Designing a minibinder against YdbM

The target was the bacterial putative acyl-CoA dehydrogenase YdbM.

Target sequence: MTLLLGAIYDGVARAARDWLLQFLNERVPSSLGAPLASLPRFQEAVGRIEGLLLSNRWTLERLGADLDAEVAVSAVDAGLAKSLVMRQAIEVVQDALSLSSNHGLSRRNPLERYLRDVLCGRVHTPQEDSVAVAAGREALGAAR

Starting binder sequence: MNLNKEEAEKYVDMRLREVFKEKTLYGEFLKLAEVIKEIRKEYEYTGEGTLLEVIINTAKKLLKEWEARQ

A model of the two together, with the target as the first chain:
Amino acid sequence: MTLLLGAIYDGVARAARDWLLQFLNERVPSSLGAPLASLPRFQEAVGRIEGLLLSNRWTLERLGADLDAEVAVSAVDAGLAKSLVMRQAIEVVQDALSLSSNHGLSRRNPLERYLRDVLCGRVHTPQEDSVAVAAGREALGAAR
Amino acid sequence: MNLNKEEAEKYVDMRLREVFKEKTLYGEFLKLAEVIKEIRKEYEYTGEGTLLEVIINTAKKLLKEWEARQ
Repeated sequence: MTLLLGAIYDGVARAARDWLLQFLNERVPSSLGAPLASLPRFQEAVGRIEGLLLSNRWTLERLGADLDAEVAVSAVDAGLAKSLVMRQAIEVVQDALSLSSNHGLSRRNPLERYLRDVLCGRVHTPQEDSVAVAAGREALGAAR
Repeated sequence: MNLNKEEAEKYVDMRLREVFKEKTLYGEFLKLAEVIKEIRKEYEYTGEGTLLEVIINTAKKLLKEWEARQ
């Protein structure tokens, strides 16, 4: 249940990343004479996005396998995993929008819809603060 | 492709059902994310709310059906 929303948000983030990759490979500013993808700062930014998505992939894969195998996964751990995957997905969409907004799009950037999707969806999920408080209380209690 | 709410509900249900046929569902959530990626890329949504809300509601329904079969 909790991890389902994480997977959904991750899917939207991957759509944003795919669009960004195509945009950066195809956009050739006249002053540059080469695709934006040739610039080290865009290569580095894409690498950071890839890192967030790698983290999401491993989280979804591992916890999904644990749930199917009936390995004990606490509600707190599942909540943290969901929160992390969703936060990282939102960050990917935000970064992709930022990287594609700085170069004179003549039309609306389609990633604005993706961002609206992931931000509006937060209304339908538990607050991150309550999950963080629950996890913190558990950890502080265990350290006593 | 442009979809109103009713069309989106039908199409999203059709696309997600393939993932929810699995006996070991939770390990297939990377496949779910890939299907969601494809849906988001393929469609423009013209109904009320957002396409993501349609996806969330449909996926929750399918998960409850899957759980009832276990």

All structures and effects on binding were computed, not measured.

Round 1 suggested that K37A may render the binder less potent than the baseline, the best design so far. On helix 2, the lysine had formed a salt bridge with target D18. Alanine still touched target G11, R14 and A15, so the missing charge pair was the likely cost.

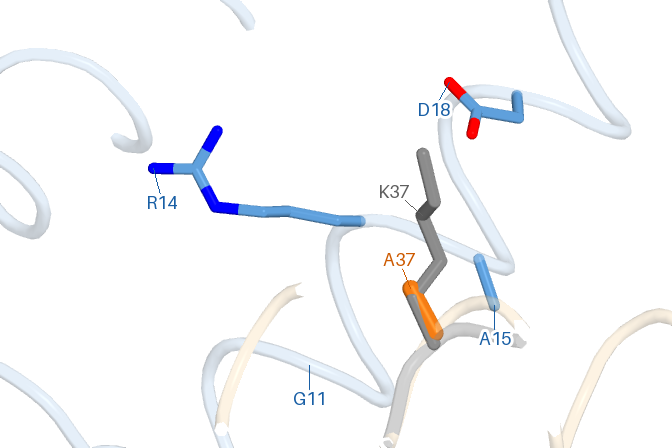
K37A beside target G11, R14, A15 and D18, with the old side chain gray, the new one orange and target residues blue. Here and below, any dashes link polar atoms that lie close in one sampled model; some don't hold up in repeat predictions, and the text doesn't count them.

With T24L and Y26I in round 2, the binder was expected to bind far less tightly. Loop residue 24 lost its contact with target D68. On helix 2, isoleucine kept the backbone hydrogen bond to D68, but not tyrosine's packing against target G64 and D68. Either change could have been responsible.

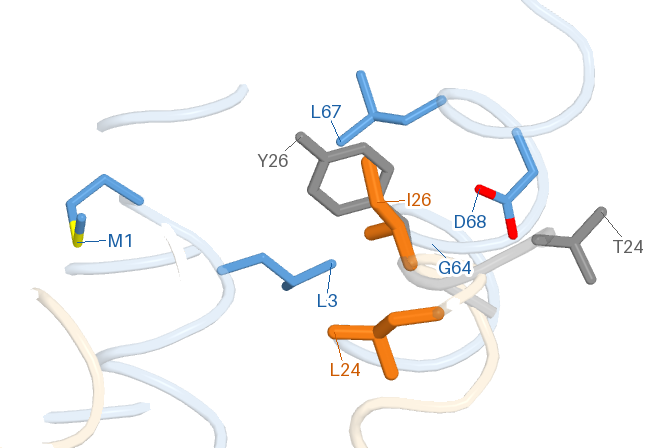
T24L and Y26I near target G64, L67 and D68.

In round 3, A33R left the design a weaker binder in the prediction. The helix 2 alanine had rested against target D10. Arginine added salt bridges to target D10 and E61, but came close to the target's positive R14, and binder G27 lost its backbone hydrogen bond to target D68. Repulsion or bulk may have outweighed the new charge pairs.

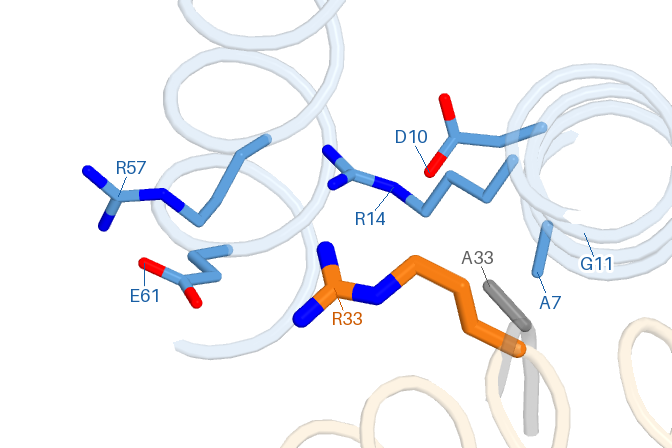
A33R among target D10, R14, R57 and E61.

Round 4 paired E44V with L63M, which made the design bind no differently in the model, so neither was kept. Valine at loop position 44 still touched target R113 but could not form glutamate's salt bridge. On helix 3, methionine kept contact with target M1 and lost target L4. Neither lost contact appeared essential.

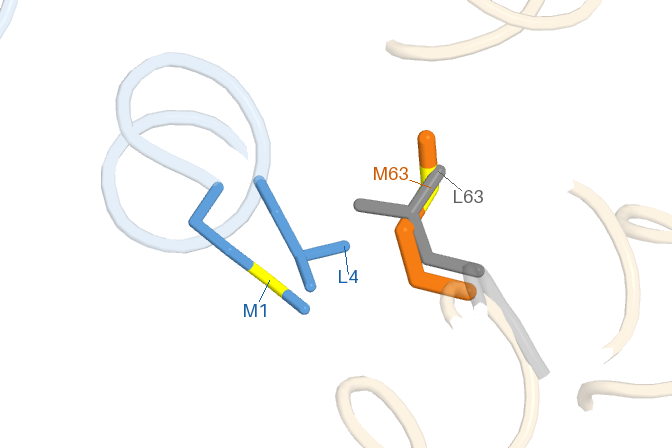
L63M beside target M1 and L4.

Computationally, the binder carrying I56L in round 5 bound unfavorably compared with the baseline. Both side chains reached from helix 3 to target L5 and I8, but binder L52 lost its contact with I8, and binder E53 its hydrogen bond to target H124. Leucine branches farther from the backbone than isoleucine, which may have disturbed its neighbors.

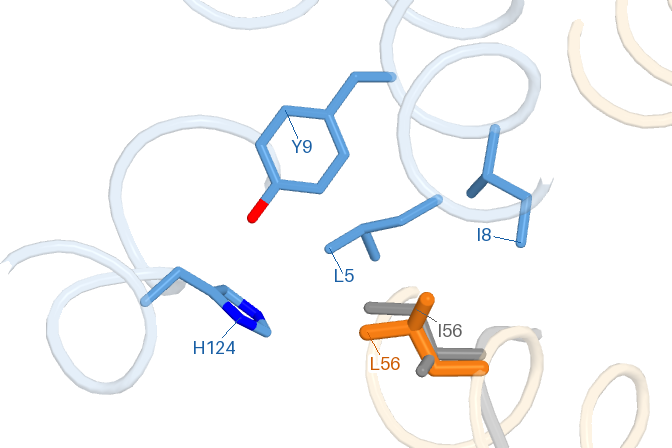
I56L near target L5, I8, Y9 and H124.

Against the baseline, the binder carrying F20Y in round 6 showed a large loss of predicted affinity. This helix 1 position only grazed target L4 with either ring, so its own contacts did not explain the result. Binder Y26, F29 and L63 each lost some packing, suggesting that the added hydroxyl acted indirectly.

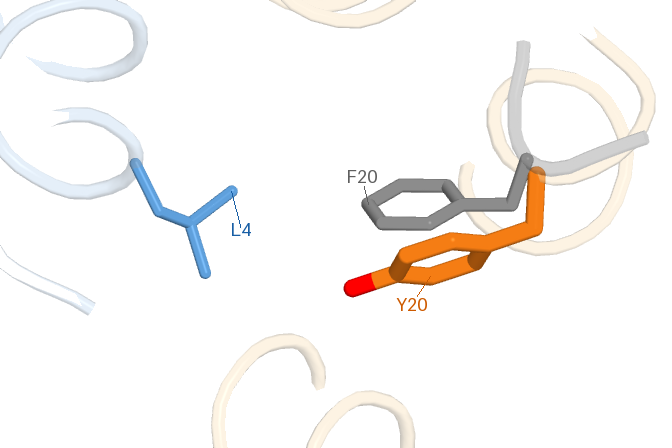
F20Y with target L4.

Round 7 indicated that E28V may render the binder more potent than the baseline. On helix 2, glutamate had made no lasting target contact, and valine only brushed target L4. Nearby packing shifted, with binder F20 settling against L4 and binder L25 against target L67, although some other contacts disappeared. Removing a charge beside a hydrophobic patch may have helped. E28V entered the baseline.

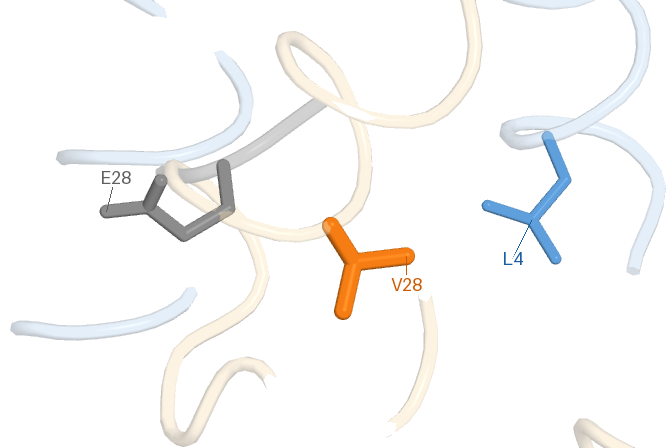
E28V with target L4.

With L30E and L52A in round 8, binding was expected to be much less tight. On helix 2, L30 had lain against target R57 and E61, whereas glutamate lost that packing and put a negative charge near E61. On helix 3, alanine at 52 no longer reached target I8 and Y9. Repulsion and lost hydrophobic packing were both plausible causes, and their shares could not be separated.

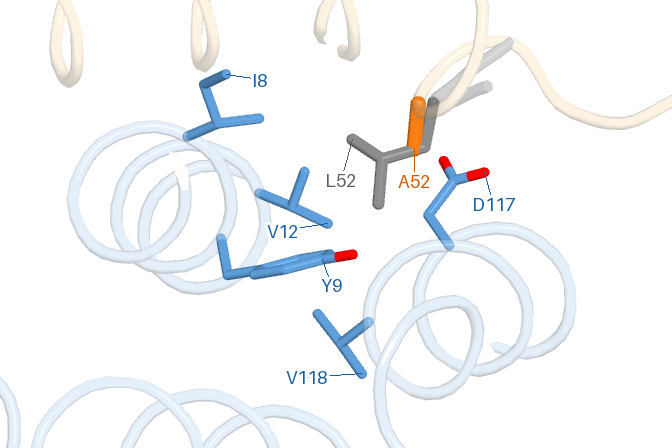
L52A near target I8, Y9 and D117.

In round 9, Y26Q and A33W left the design a weaker predicted binder. Glutamine preserved tyrosine's contacts with target E61, G64, A65 and D68 and added a hydrogen bond to the E61 backbone. Tryptophan leaned on target R14, where alanine had only skimmed the surface. Together with A33R, this hinted that position 33 had little room, though tryptophan was never tested alone.

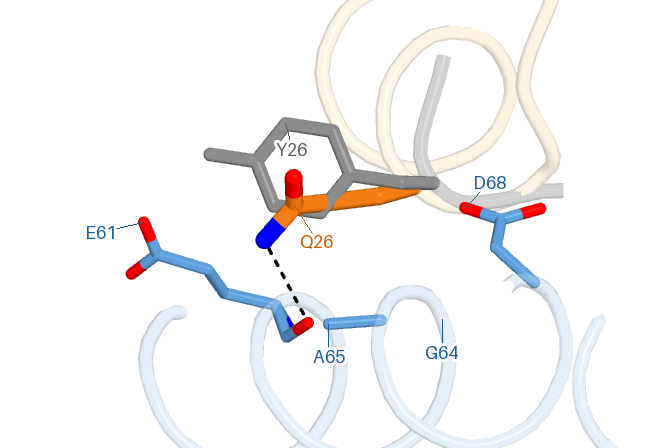
Y26Q beside target E61, G64, A65 and D68.

Round 10 introduced K41N, which was predicted to make the design bind worse. The helix 2 asparagine still touched target A15 but, being shorter and neutral, lost lysine's salt bridge to target D18. As with K37A, removing a positive partner of that aspartate appeared costly.

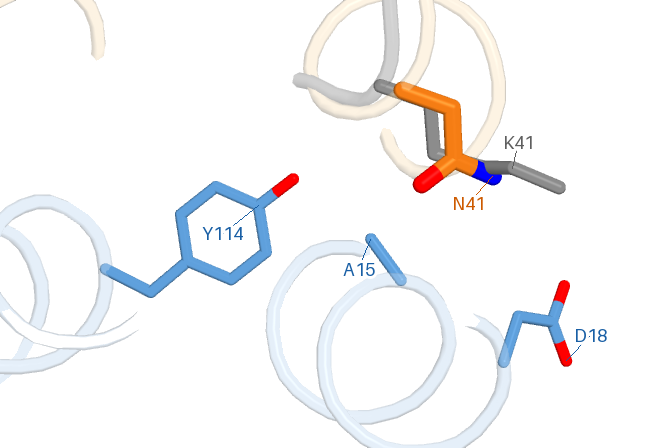
K41N near target A15, D18 and Y114.

In the calculations for round 11, the binder carrying I36L bound less favorably than the baseline. Both residues packed from helix 2 against target I8 and G11, while binder K37 lost its contact with G11. The contacts explained little, though leucine's shape may have fitted less well.

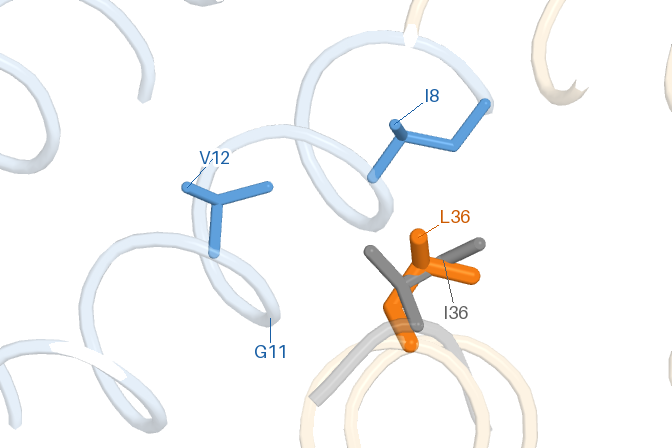
I36L beside target I8, G11 and V12.

Compared with the baseline, the binder carrying Y26M in round 12 showed essentially no change in predicted affinity, and tyrosine stayed. Methionine reproduced the packing against target E61, G64 and A65 and the backbone hydrogen bond to target D68. An aromatic ring therefore seemed unnecessary here.

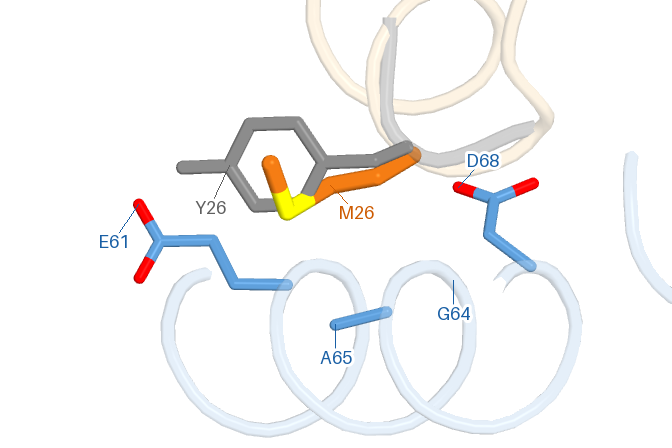
Y26M beside target E61, G64, A65 and D68.

Round 13 suggested that F29Y with I36V may make the binder more potent than the baseline. Both lay on helix 2. Tyrosine gave up some of phenylalanine's packing, including that against target L4, but formed a hydrogen bond to the backbone of target L3. Valine kept isoleucine's contacts with target I8 and G11. Binder L52, I56 and A59 also gained contacts with target V118, I8 and L4, respectively. Neither change could be credited alone, and both entered the baseline.

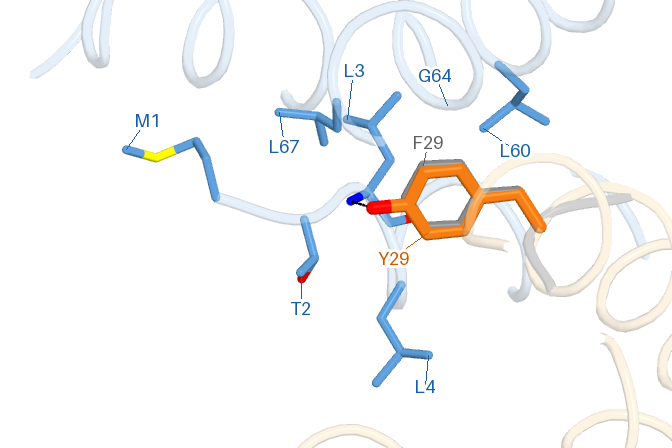
F29Y among target L3, L4, L60 and G64.

With L25R and E44D in round 14, the binder was expected to bind about as tightly, and the baseline stood. Early in helix 2, arginine kept leucine's contact with target L67 and its backbone hydrogen bond to target D68, an interaction that needs no particular side chain. Aspartate packed less than glutamate but retained the salt bridge to target R113.

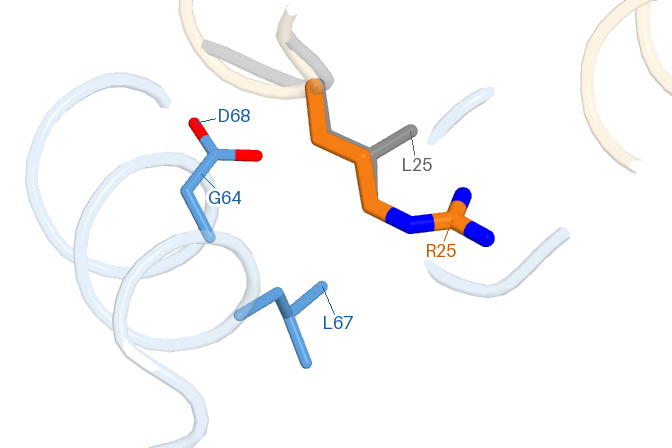
L25R near target G64, L67 and D68.

In round 15, L25P and E44L left the design a roughly equal binder in the prediction and were not adopted. Proline, which has no amide hydrogen, lost the backbone bond to target D68 but added contact with target M1. Binder T24 gained a hydrogen bond to D68, perhaps compensating. Leucine at 44 touched target R113 without a salt bridge, again suggesting that this charge pair was dispensable.

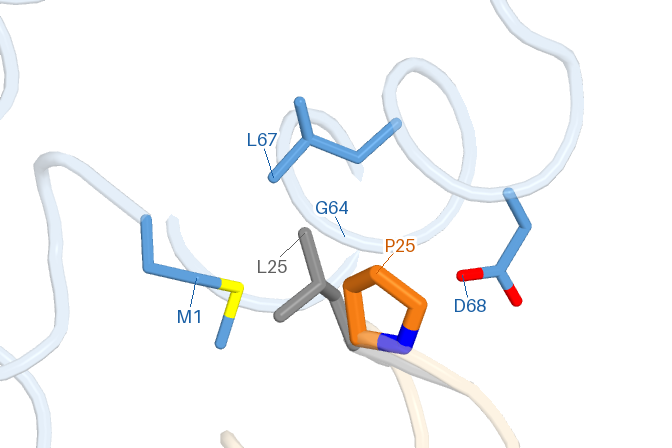
L25P near target M1, L67 and D68.

Round 16 combined Y26L and K37R, which made no real difference to modelled binding, so the baseline remained. Leucine kept tyrosine's contacts except that with target A65. Arginine preserved lysine's salt bridge to target D18, despite approaching target R17. Either positive residue seemed adequate at position 37.

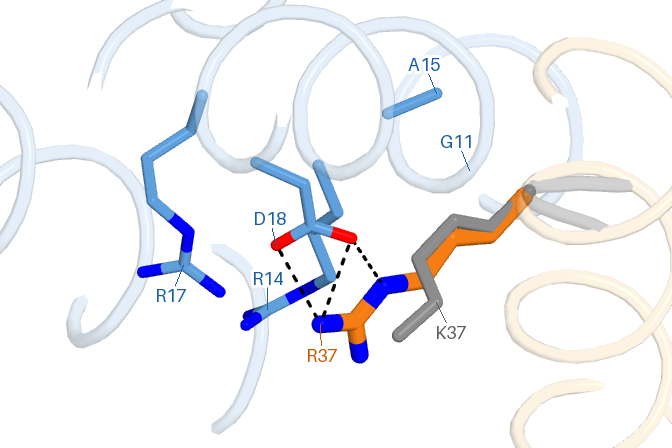
K37R beside target R14, A15, R17 and D18.

Computationally, the binder carrying L30W in round 17 bound unfavorably relative to the baseline. Tryptophan touched target R57 and E61 as leucine had, but binder Y26 lost contact with target G64, and binder Y29 lost its hydrogen bond to target L3. The larger side chain may have displaced this end of helix 2.

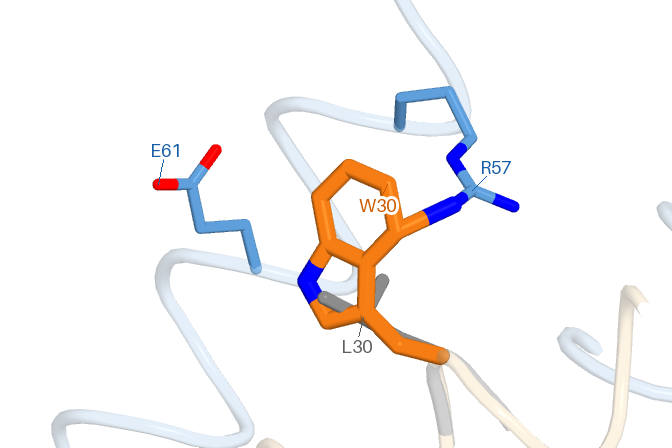
L30W beside target R57 and E61.

The best design carried E28V, F29Y and I36V. It was predicted to bind far better than the start, with a confidently modelled interface.

Final binder sequence: MNLNKEEAEKYVDMRLREVFKEKTLYGVYLKLAEVVKEIRKEYEYTGEGTLLEVIINTAKKLLKEWEARQ

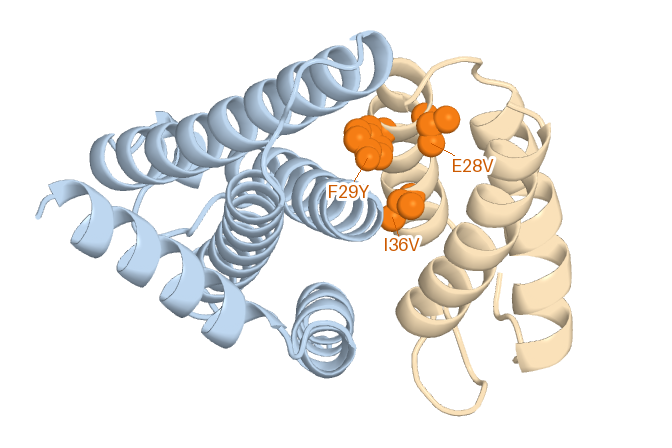
The final complex, with the target pale blue, the binder pale orange and the side chains changed by E28V, F29Y and I36V as orange spheres.

The predictions favored a binder that laid helices 2 and 3 over the target's hydrophobic L4, I8 and Y9 and offered target D18 positive partners: lysine or arginine at binder position 37 and lysine at 41. Elsewhere on the binder, they favored valine over glutamate at 28, tyrosine at 29 together with valine at 36, and the retention of F20, L30, a small A33 and I56, and probably L52. Positions 25 and 44 tolerated varied side chains, and 26 accepted methionine or leucine while its backbone bonded to target D68.

The changes to avoid, by these predictions, were removing the charge at binder position 37 or 41, adding bulk at 30 or 33, adding a hydroxyl at 20, and replacing isoleucine with leucine at 36 or 56. T24L with Y26I, and L30E with L52A, were strongly disfavored as pairs.